Nanobody recognition of a DUF1127 domain-containing protein from Rhodobacterales

The target is a DUF1127 domain-containing protein from Rhodobacterales, an order of bacteria. It is short and largely helical, and DUF marks a domain family named before its function was known. The binder is a nanobody, a single antibody domain that usually reaches its target through three variable loops, CDR1, CDR2 and CDR3. All structures and outcomes on this page are computed predictions; none has been measured in an experiment.

Target sequence: MTATRSHSRLDVFLEAGRRFLQQKRADAQEAIARYKVYSATKAELSSLSDRSLRDLGIPRSSIRRLALEAAYGL

Starting nanobody: QVQLVESGGGLVQAGGSLRLSCAASGYNFEILIGGWFRQAPGKEREGVAAMIISNGTTLYADSVKGRFTISRDKGKNTVYLQMDSLKPEDTATYYCAAIVLDRYGIVRFQWGQGTQVTVSS

The two are predicted to dock like this:
């Protein structure tokens, strides 16, 4: 007789493993999404004219850092 | 899609103050970088101020440092430009601009329609 509603010891272990793997997949998906945000933000900042960057005091060498801060909240 | 709407422009005497607001609206979006640009007739559009919304880092044009302050609300959907000690050379159309992450995960540079600021002597 299996105890499908009482979560046998094996069922509890398998459920915990399943949730762990689902969490790792979600973490990876979020990391990929944030990298895409960083990459696109860097592209938008890079597309600004030299005049616009100079007006705001942004050297092109700092665009990567600003994009990281915007995308990752650093 | 996200819309940016500026307000607070007007006519003010030199030495006066104005506060511009930029309200972002839409569904499930995030402003990554907010900023202000301005353009006077016959001149190129120029950057005025910018802020990285997540950490509050600010950037200013040299011509406005110490007189203008960019800020944001607690919800991070409204960006402000406090303009103090205004000069006739500050007369321009002021545009809100933002790098926005939309609900589809797309990052876009978005512009408002502009608000007129006129500083009389």
């Amino acid at each position: 007789m299996t105890a499908t509603r009482s979560h046998s010891r094996l069922d509890v272990f398998l459920e915990a493993g399943r949730r762990f793997l689902q969490q790792k997949r979600a973490d990876a998906q979020e990391a990929i999404a944030r990298y895409k945000v960083y990459s696109a933000t860097k592209a938008e900042l890079s597309s600004l004219s030299d005049r616009s960057l100079r007006d705001l005091g942004i050297p092109r060498s700092s665009i990567r850092r600003l994009a990281l801060e915007a995308a990752y909240g650093l | 899609q996200v819309q940016l709407v500026e307000s607070g422009g007007g006519l003010v005497q030199a030495g006066g103050s104005l506060r511009l607001s930029c309200a972002a609206s839409g569904y499930n979006f995030e402003i990554l970088i907010g900023g202000w640009f301005r353009q006077a007739p016959g001149k190129e559009r120029e950057g005025v101020a910018a802020m990285i919304i997540s950490n509050g880092t600010t950037l200013y044009a040299d011509s406005v440092k110490g007189r203008f302050t960019i800020s944001r609300d607690k919800g991070k959907n409204t960006v402000y430009l406090q303009m103090d000690s205004l000069k006739p050379e500050d007369t321009a159309t002021y545009y809100c601009a933002a790098i926005v992450l939309d609900r589809y995960g797309i990052v876009r540079f978005q512009w408002g329609q502009g608000t007129q600021v006129t500083v009389s002597s």

Residues are counted sequentially along each chain as shown, not by an antibody numbering scheme.

The site on the target has three parts. The first is a helical face running from Ala33 to Leu45, where nonpolar Val37, Ala40 and Leu45 sit among charged Arg34, Lys36 and Glu44. The second is the middle stretch from Leu48 to Ile58, which includes Arg51 and Asp55. The third is the last helix with its tail, offering Arg65, Leu66, Glu69, Ala70, Gly73 and Leu74.

In the starting model, the binder's CDR3 lies along the first part and its CDR2 covers the last. CDR1 reaches both, with binder Ile33 touching target Leu45 and Ala70. Framework residues Glu44 and Glu46 of the binder form salt bridges with target Arg51, while the backbone of binder Gly47 hydrogen-bonds to target Asp55. Each step below is compared with the incumbent, the best design so far.

Step 1. If Ile33→Glu/Thr57→Ser/Leu101→Phe were made, binding of this binder to the target would probably be badly compromised. In the incumbent, binder Ile33 in CDR1 rests against target Leu45 and Ala70, Thr57 in CDR2 only grazes Glu69, and Leu101 in CDR3 lies on Val37. The variant has no reliable predicted placement, so its new contacts cannot be read. A likely contributor is the negative charge of Glu33 facing a nonpolar patch, though the three edits are not separated. The incumbent stays.

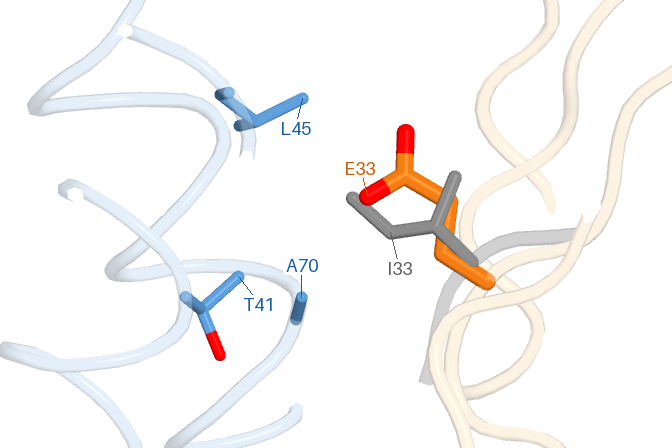
Binder edit Ile33→Glu, old side chain in gray and new one in orange, modelled onto the earlier pose beside target Thr41, Leu45 and Ala70 in blue. In every panel, a dashed line is a polar contact in that particular model; the description keeps to bonds found in a majority of the models.

Step 2. Should Leu101→Arg be made, recognition of the target is predicted to deteriorate sharply. Binder Leu101, in CDR3, lies against target Val37, with Arg34 also nearby. The model finds no dependable position for the arginine variant. Because this edit stands alone, the predicted loss belongs to it, at least with the rest of CDR3 as it is here. Placing a positive charge near target Arg34 may contribute, but without a readable pose that remains a guess. The edit is dropped.

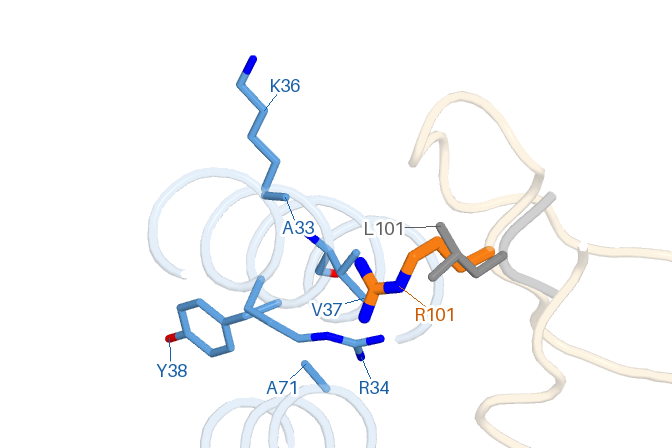
Binder edit Leu101→Arg, modelled onto the earlier pose, with target Ala33, Arg34, Lys36, Val37, Tyr38 and Ala71.

Step 3. Computed for Ser54→Ala: tighter binding to the target. In the incumbent, the side chain of binder Ser54, in CDR2, hydrogen-bonds to the backbone of target Glu69. Alanine cannot do this, and makes only light contact with Glu69, Ala70 and Gly73. As this is the only edit, the predicted gain is its own. The inference is that a small nonpolar side chain suits this spot better than a polar one, even at the price of a hydrogen bond. Ala54 is carried forward.

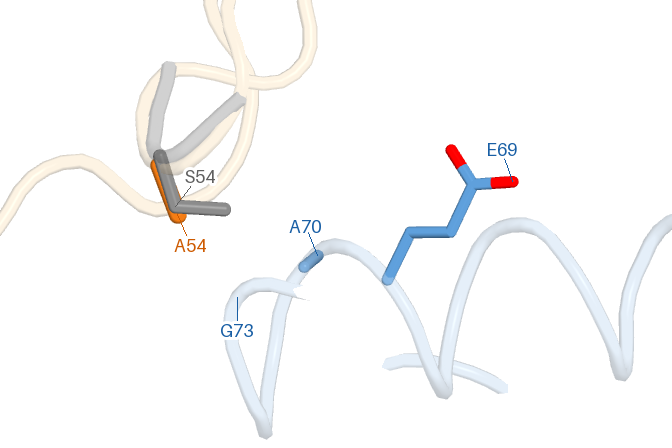
Binder edit Ser54→Ala beside target Glu69, Ala70 and Gly73.

Step 4. The predicted interaction between the target and the Thr57→Arg/Leu101→Gln/Asp102→Gly/Phe109→Met variant benefits. Binder Thr57 had only brushed target Glu69; Arg57 forms a salt bridge with it and lies on Leu66, although it also comes near the like-charged Arg65. Gln101 keeps the contact with Val37 and adds a hydrogen bond to Arg34. Position 102 has no steady contact before or after. Met109 still covers target Glu44 and Leu48, and its backbone now hydrogen-bonds to that Glu44.

Elsewhere, binder Phe37 gains Leu48, while binder Glu30 loses its salt bridge with Arg34 and Leu32 leaves Val37. The new opposite-charge pairing at 57 plausibly helps, but the gain belongs to the group. All four edits are carried forward.

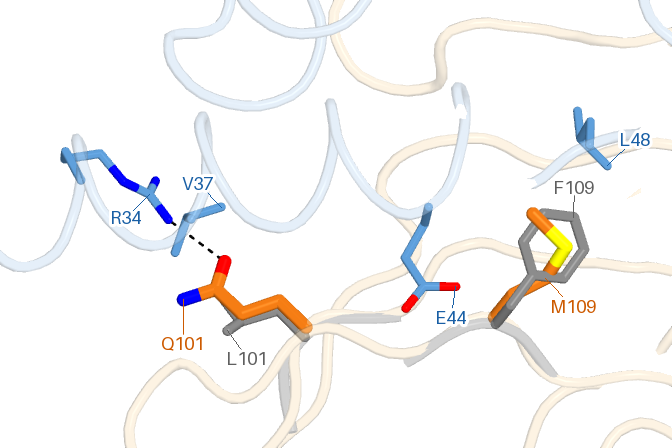
Binder edits Phe109→Met and Leu101→Gln beside target Arg34, Val37, Glu44 and Leu48.

Step 5. Following Leu32→Arg/Ile52→Glu/Asn55→Tyr/Arg108→Gln, the target is predicted to be bound far worse than by the incumbent. Binder Leu32 sits on target Ala70, and Ile52 covers Leu66, Glu69 and Ala70. Asn55 hydrogen-bonds to Glu69 and to the backbone of Leu74, while Arg108 barely reaches Glu44. No trustworthy arrangement emerges for the variant. Glu52 would bring a negative charge towards target Glu69 and replace a nonpolar contact, which may explain part of the loss, but the edits cannot be told apart. None is kept.

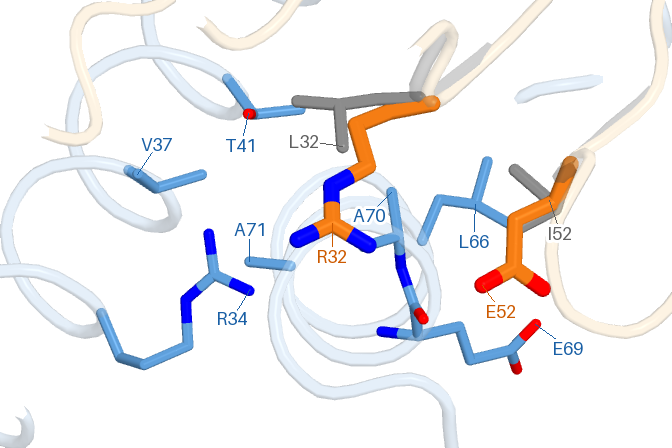
Binder edits Ile52→Glu and Leu32→Arg, modelled onto the earlier pose, with target Arg34, Val37, Thr41, Leu66, Glu69, Ala70 and Ala71.

Step 6. Curator note — with Ile33→Val/Ala50→Ser/Ile52→Ala/Gln101→Asn in place, the binder plausibly binds the target much worse. In the incumbent, binder Ile33 meets target Leu45 and Ala70, Ala50 meets Leu56, and Ile52 spans Leu66, Glu69 and Ala70. Gln101 rests on Val37 and hydrogen-bonds to Arg34. The variant's placement is too uncertain to read. Three of the new side chains are smaller than the old, so lost nonpolar contact is a reasonable inference for the group, with no single edit to blame. The incumbent stands.

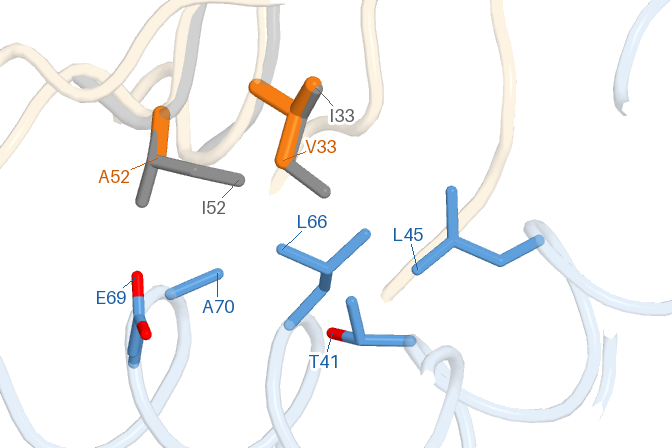
Binder edits Ile33→Val and Ile52→Ala, modelled onto the earlier pose, with target Thr41, Leu45, Leu66, Glu69 and Ala70.

Step 7. If Ile99→Phe were made, binding to the target would probably be severely compromised. Binder Ile99, in CDR3, nestles against target Thr41, Glu44 and Leu45. Phe99 keeps the last two and exchanges Thr41 for Leu48. Around it, binder Phe37 loses Leu48, and Met109 loses both its backbone hydrogen bond to target Glu44 and its packing there; Leu32 regains Val37. The bulk of the aromatic ring probably disturbs these neighbours. This is a lone edit, so the predicted loss is its own, and Ile99 stays.

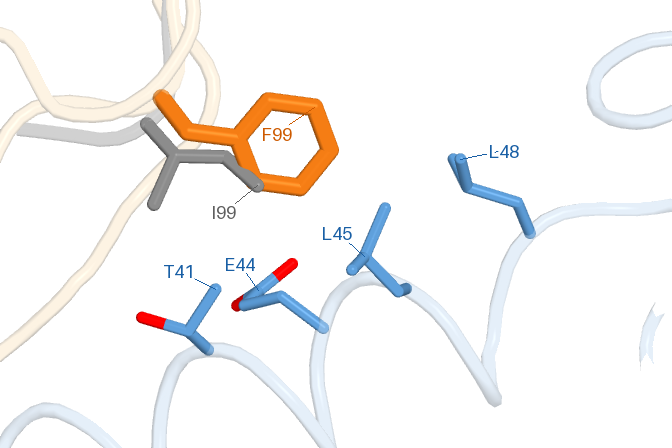
Binder edit Ile99→Phe beside target Thr41, Glu44, Leu45 and Leu48.

Step 8. Should Ile99→Thr be made, recognition of the target is predicted to deteriorate. The same CDR3 position now carries a smaller, more polar side chain. Where binder Ile99 sat firmly on target Thr41, Glu44 and Leu45, Thr99 just grazes Thr41 and Glu44 and no longer reaches Leu45. Reduced nonpolar contact is the likely reason, and the edit is tested alone. Ile99 is retained.

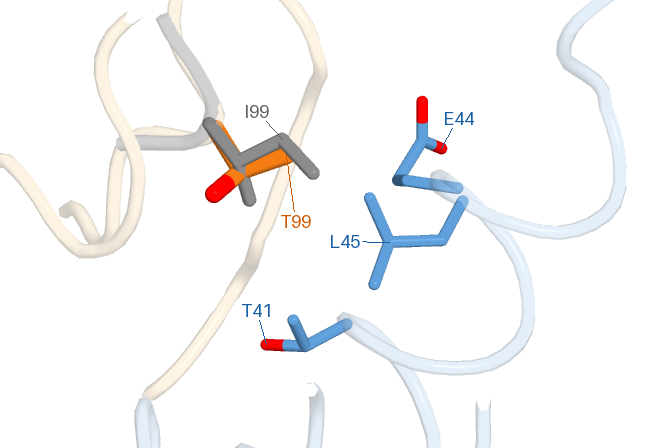
Binder edit Ile99→Thr beside target Thr41, Glu44 and Leu45.

Step 9. Computed for Leu32→Met/Ile33→Val/Val107→Leu: far weaker binding to the target. Binder Leu32 touches target Ala70, Ile33 touches Leu45 and Ala70, and Val107 in CDR3 covers Val37 and Ala40. All three replacements are nonpolar too, so neither charge nor polarity accounts for the result. The model offers no settled pose, and the contacts leave the loss unexplained; a sensitivity to side-chain size is possible. The edits are not adopted.

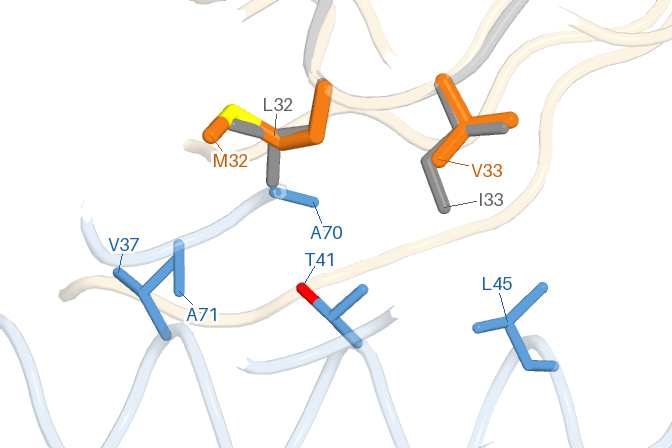
Binder edits Ile33→Val and Leu32→Met, modelled onto the earlier pose, with target Val37, Thr41, Leu45, Ala70 and Ala71.

Step 10. The predicted interaction between the target and the Ile33→Tyr/Ala54→Glu/Asn55→Ser/Val107→Glu variant suffers greatly. Before the edits, binder Ile33 lies on target Leu45 and Ala70, Ala54 lightly meets Glu69 and Gly73, Asn55 hydrogen-bonds to Glu69 and to the backbone of Leu74, and Val107 covers Val37 and Ala40. Afterwards the binding position is unclear. Two new negative charges, one near target Glu69 and one against a nonpolar patch, are plausible causes, though the edits come as a set. The incumbent remains.

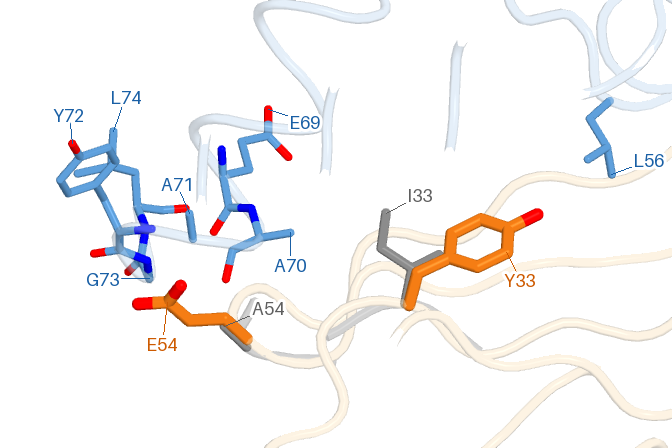
Binder edits Ile33→Tyr and Ala54→Glu, modelled onto the earlier pose, with target Leu56, Glu69, Ala70, Ala71, Tyr72, Gly73 and Leu74.

Step 11. Following Ala50→Val/Ile52→Leu/Asn55→Tyr, the target is predicted to be bound far worse than by the incumbent. This time the contacts can be read. Val50 still meets target Leu56, as Ala50 did. Leu52 keeps Leu66 and Glu69 but loses Ala70. Tyr55 rests on Gly73, giving up the hydrogen bonds that Asn55 made to Glu69 and to the backbone of Leu74. Those lost polar contacts may matter most, but nothing here isolates them. All three edits, confined to CDR2, are set aside.

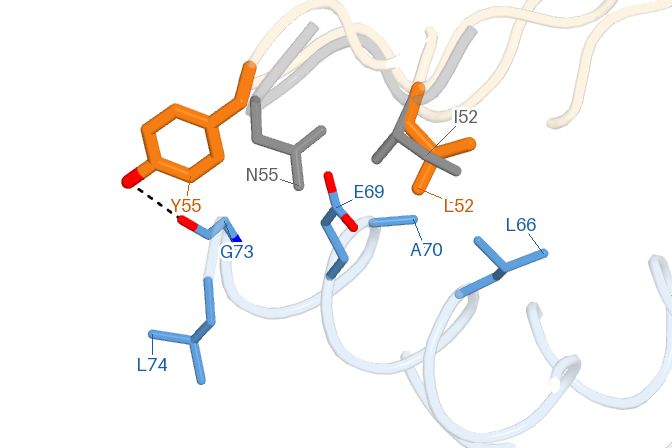
Binder edits Ile52→Leu and Asn55→Tyr beside target Leu66, Glu69, Ala70, Gly73 and Leu74.

Step 12. Curator note — with Ile52→Tyr/Gln101→Glu/Val107→His in place, the binder plausibly binds the target much worse. The incumbent has binder Ile52 on target Leu66, Glu69 and Ala70, Gln101 on Val37 with a hydrogen bond to Arg34, and Val107 on Val37 and Ala40. The variant yields no pose worth interpreting. Tyr52 and His107 both put larger, more polar side chains where nonpolar ones had been, which may be the trouble, but the three effects are mixed. Nothing is carried forward.

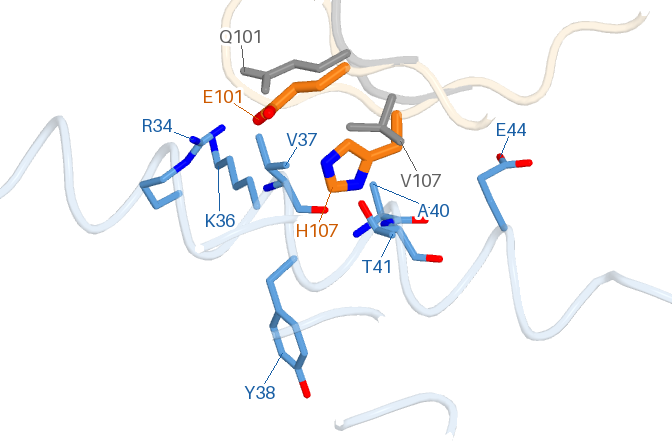
Binder edits Val107→His and Gln101→Glu, modelled onto the earlier pose, with target Arg34, Lys36, Val37, Tyr38, Ala40, Thr41 and Glu44.

Step 13. If Ile52→Phe/Arg57→Glu/Ile99→Val/Gly105→Met were made, binding to the target would probably be heavily compromised. Phe52 holds on to target Leu66 but loses Glu69 and Ala70. Arg57 had a salt bridge with Glu69 and lay on Leu66; Glu57 instead sets a second negative charge near Glu69. Val99 only skims Thr41, whereas Ile99 also held Glu44 and Leu45. Met105 does gain contact with Ala33 and Val37, where Gly105 scarcely reached Val37. Repulsion at 57 is a likely contributor among several. The incumbent is unchanged.

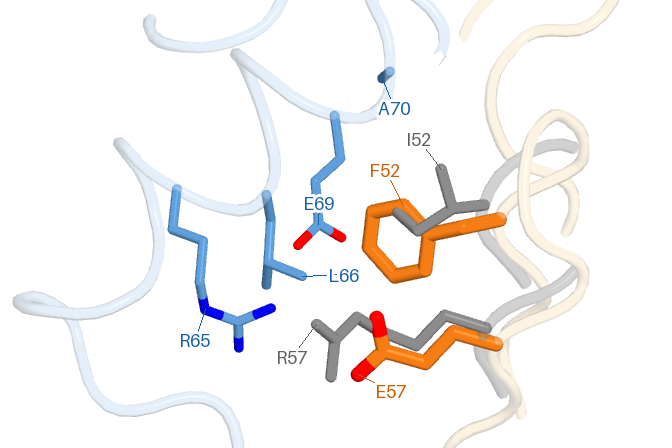
Binder edits Arg57→Glu and Ile52→Phe beside target Arg65, Leu66, Glu69 and Ala70.

Step 14. Should Arg108→Ser be made, recognition of the target is predicted to continue essentially unaltered. Binder residue 108, in CDR3, makes only slight contact with target Glu44 whether it is arginine or serine. The neighbouring Met109 loses its backbone hydrogen bond to that same Glu44, with no clear predicted penalty. The inference is that the side chain at 108 contributes little. With no gain to justify a change, Arg108 stays.

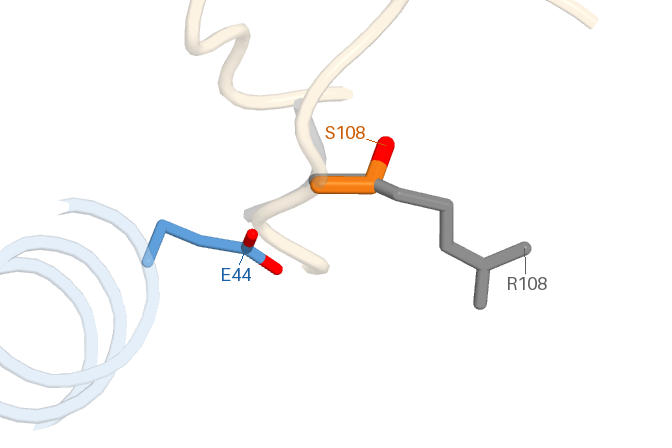
Binder edit Arg108→Ser beside target Glu44.

Step 15. Computed for Val100→Ala/Gln101→Arg/Gly105→Leu: tighter binding to the target. Residue 100 has no steady contact before or after. Arg101 stays on target Val37 but gives up the hydrogen bond that Gln101 made to Arg34. Leu105 lies on Ala33, where Gly105 had little more than a touch on Val37. Binder Glu30 recovers its salt bridge with Arg34, and Leu32 returns to Val37. Against that, Phe37 loses Leu48, Ile99 loses Thr41, and binder Glu44 packs less closely on Arg51.

Added nonpolar contact from Leu105 is a plausible help, but the three edits share the credit. Arginine at 101 is accepted here in a CDR3 that differs at several positions from the one in step 2. All three edits are carried forward.

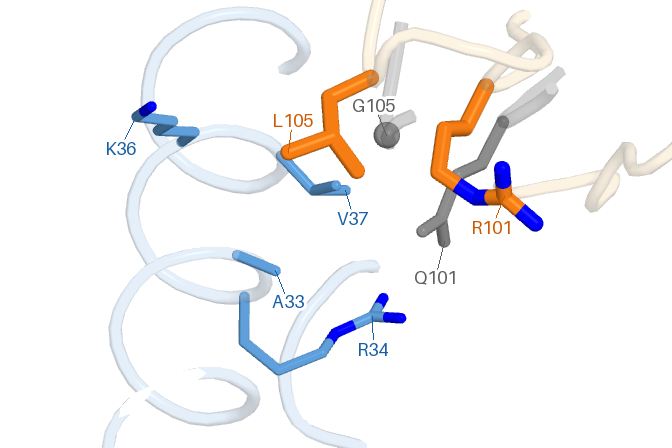
Binder edits Gln101→Arg and Gly105→Leu beside target Ala33, Arg34, Lys36 and Val37.

Step 16. The predicted interaction between the target and the Leu32→Tyr/Ile33→Trp/Val107→Leu variant suffers. Tyr32 keeps target Val37 and Trp33 keeps Leu45, but both lose Ala70. Leu107 holds Val37 and Ala40 and adds Lys36. Binder Phe37 gains Leu48 and Leu56, binder Glu44 packs on Arg51 again, and Arg101 leaves Val37. Despite several new contacts, the balance is unfavourable; the large aromatic side chains in CDR1 may fit poorly beside small Ala70. The edits are not separated, and none is kept.

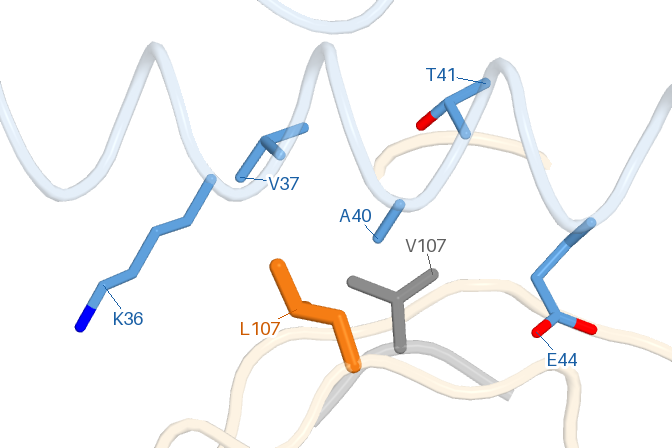
Binder edit Val107→Leu beside target Lys36, Val37, Ala40, Thr41 and Glu44.

Step 17. Following Glu30→Tyr/Leu59→Phe/Arg101→Asn/Met109→Glu, the target is predicted to be bound far worse than by the incumbent. Tyr30 loses the salt bridge with target Arg34 and merely grazes Val37. Phe59 keeps Ile58 and adds Leu66. Asn101 has a weaker hold on Val37 than Arg101. Glu109 faces target Glu44, losing the backbone hydrogen bond to it and the contact with Leu48. Binder Phe37 also leaves Ser52, and Arg57 leaves Leu66. Unfavourable charge changes at 30 and 109 offer a likely reason, shared across the set. The incumbent holds.

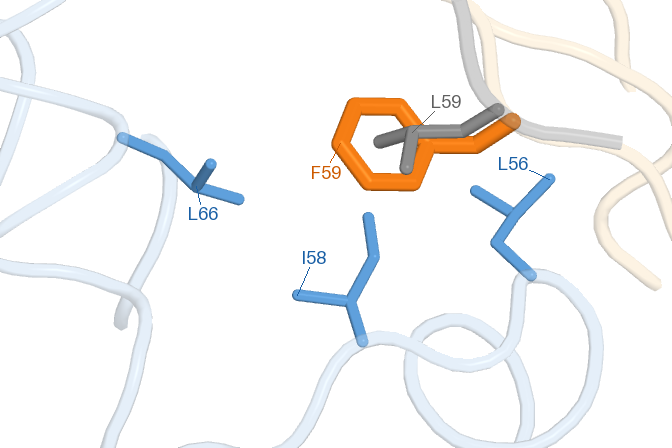
Binder edit Leu59→Phe beside target Leu56, Ile58 and Leu66.

Step 18. Curator note — with Ile52→Tyr in place, the binder plausibly binds the target much worse. Binder Ile52, in the middle of CDR2, covers target Leu66, Glu69 and Ala70. With tyrosine there, the model no longer gives a dependable placement. The edit is tested alone, so the predicted loss is its own. A larger, more polar side chain probably does not suit the space that isoleucine fills. Ile52 stays.

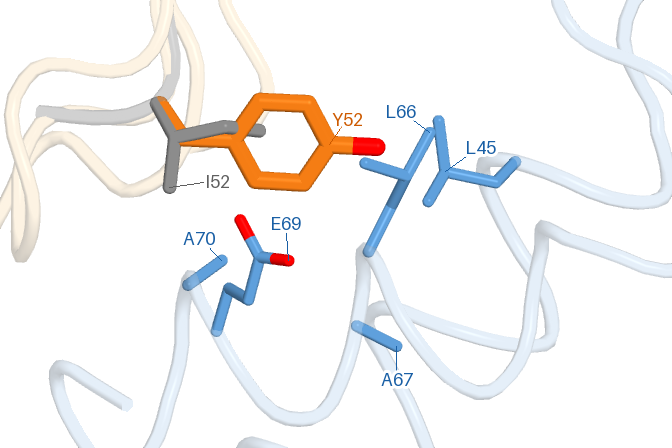
Binder edit Ile52→Tyr, modelled onto the earlier pose, with target Leu45, Leu66, Ala67, Glu69 and Ala70.

The best design overall is therefore the incumbent from step 15. It differs from the starting nanobody by Ser54→Ala, Thr57→Arg, Val100→Ala, Leu101→Arg, Asp102→Gly, Gly105→Leu and Phe109→Met, and is predicted to bind far better than the start.

Final nanobody: QVQLVESGGGLVQAGGSLRLSCAASGYNFEILIGGWFRQAPGKEREGVAAMIIANGRTLYADSVKGRFTISRDKGKNTVYLQMDSLKPEDTATYYCAAIARGRYLIVRMQWGQGTQVTVSS

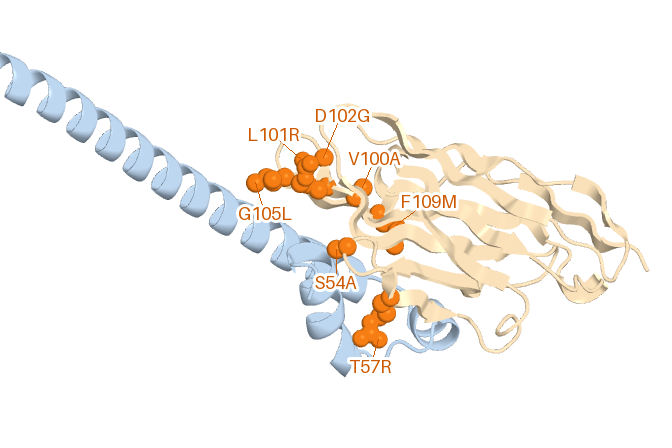
The whole final complex, with the target in pale blue, the binder in pale orange, and the side chains that differ from the start as orange spheres.

What this target wants from a binder, as far as the predictions show, is a set of well-fitted nonpolar contacts framed by matched charges. The firmest lessons come from edits tested alone. At binder 99, against target Glu44 and Leu45, isoleucine is favored over both bulkier phenylalanine and smaller, more polar threonine. At 52, against Leu66, Glu69 and Ala70, isoleucine is favored over tyrosine. At 54, near Glu69, alanine is favored over serine. Position 108 matters little when arginine becomes serine.

Other lessons rest on grouped edits and are less certain. Ile33, facing Leu45 and Ala70, and Val107, on Val37 and Ala40, are best left alone, since every set that changed either is predicted to do worse. The same holds for Asn55, which hydrogen-bonds to Glu69. Leucine at 105 and methionine at 109 belong to improved sets and add nonpolar contact with Ala33 and Leu48.

For charge, the predictions favor a positive side chain at 57 to pair with target Glu69, and a negative one at 30 to pair with Arg34, though one improved design lacked the latter salt bridge. Negative charge at 54, 57 or 109 would face target Glu69 or Glu44 and is best avoided. Position 101 depends on its surroundings: arginine fails alone in the starting loop but belongs to the final one. The framework contacts of binder Glu44, Glu46 and Gly47 with Arg51 and Asp55 were never edited, so keeping them is prudent rather than proven.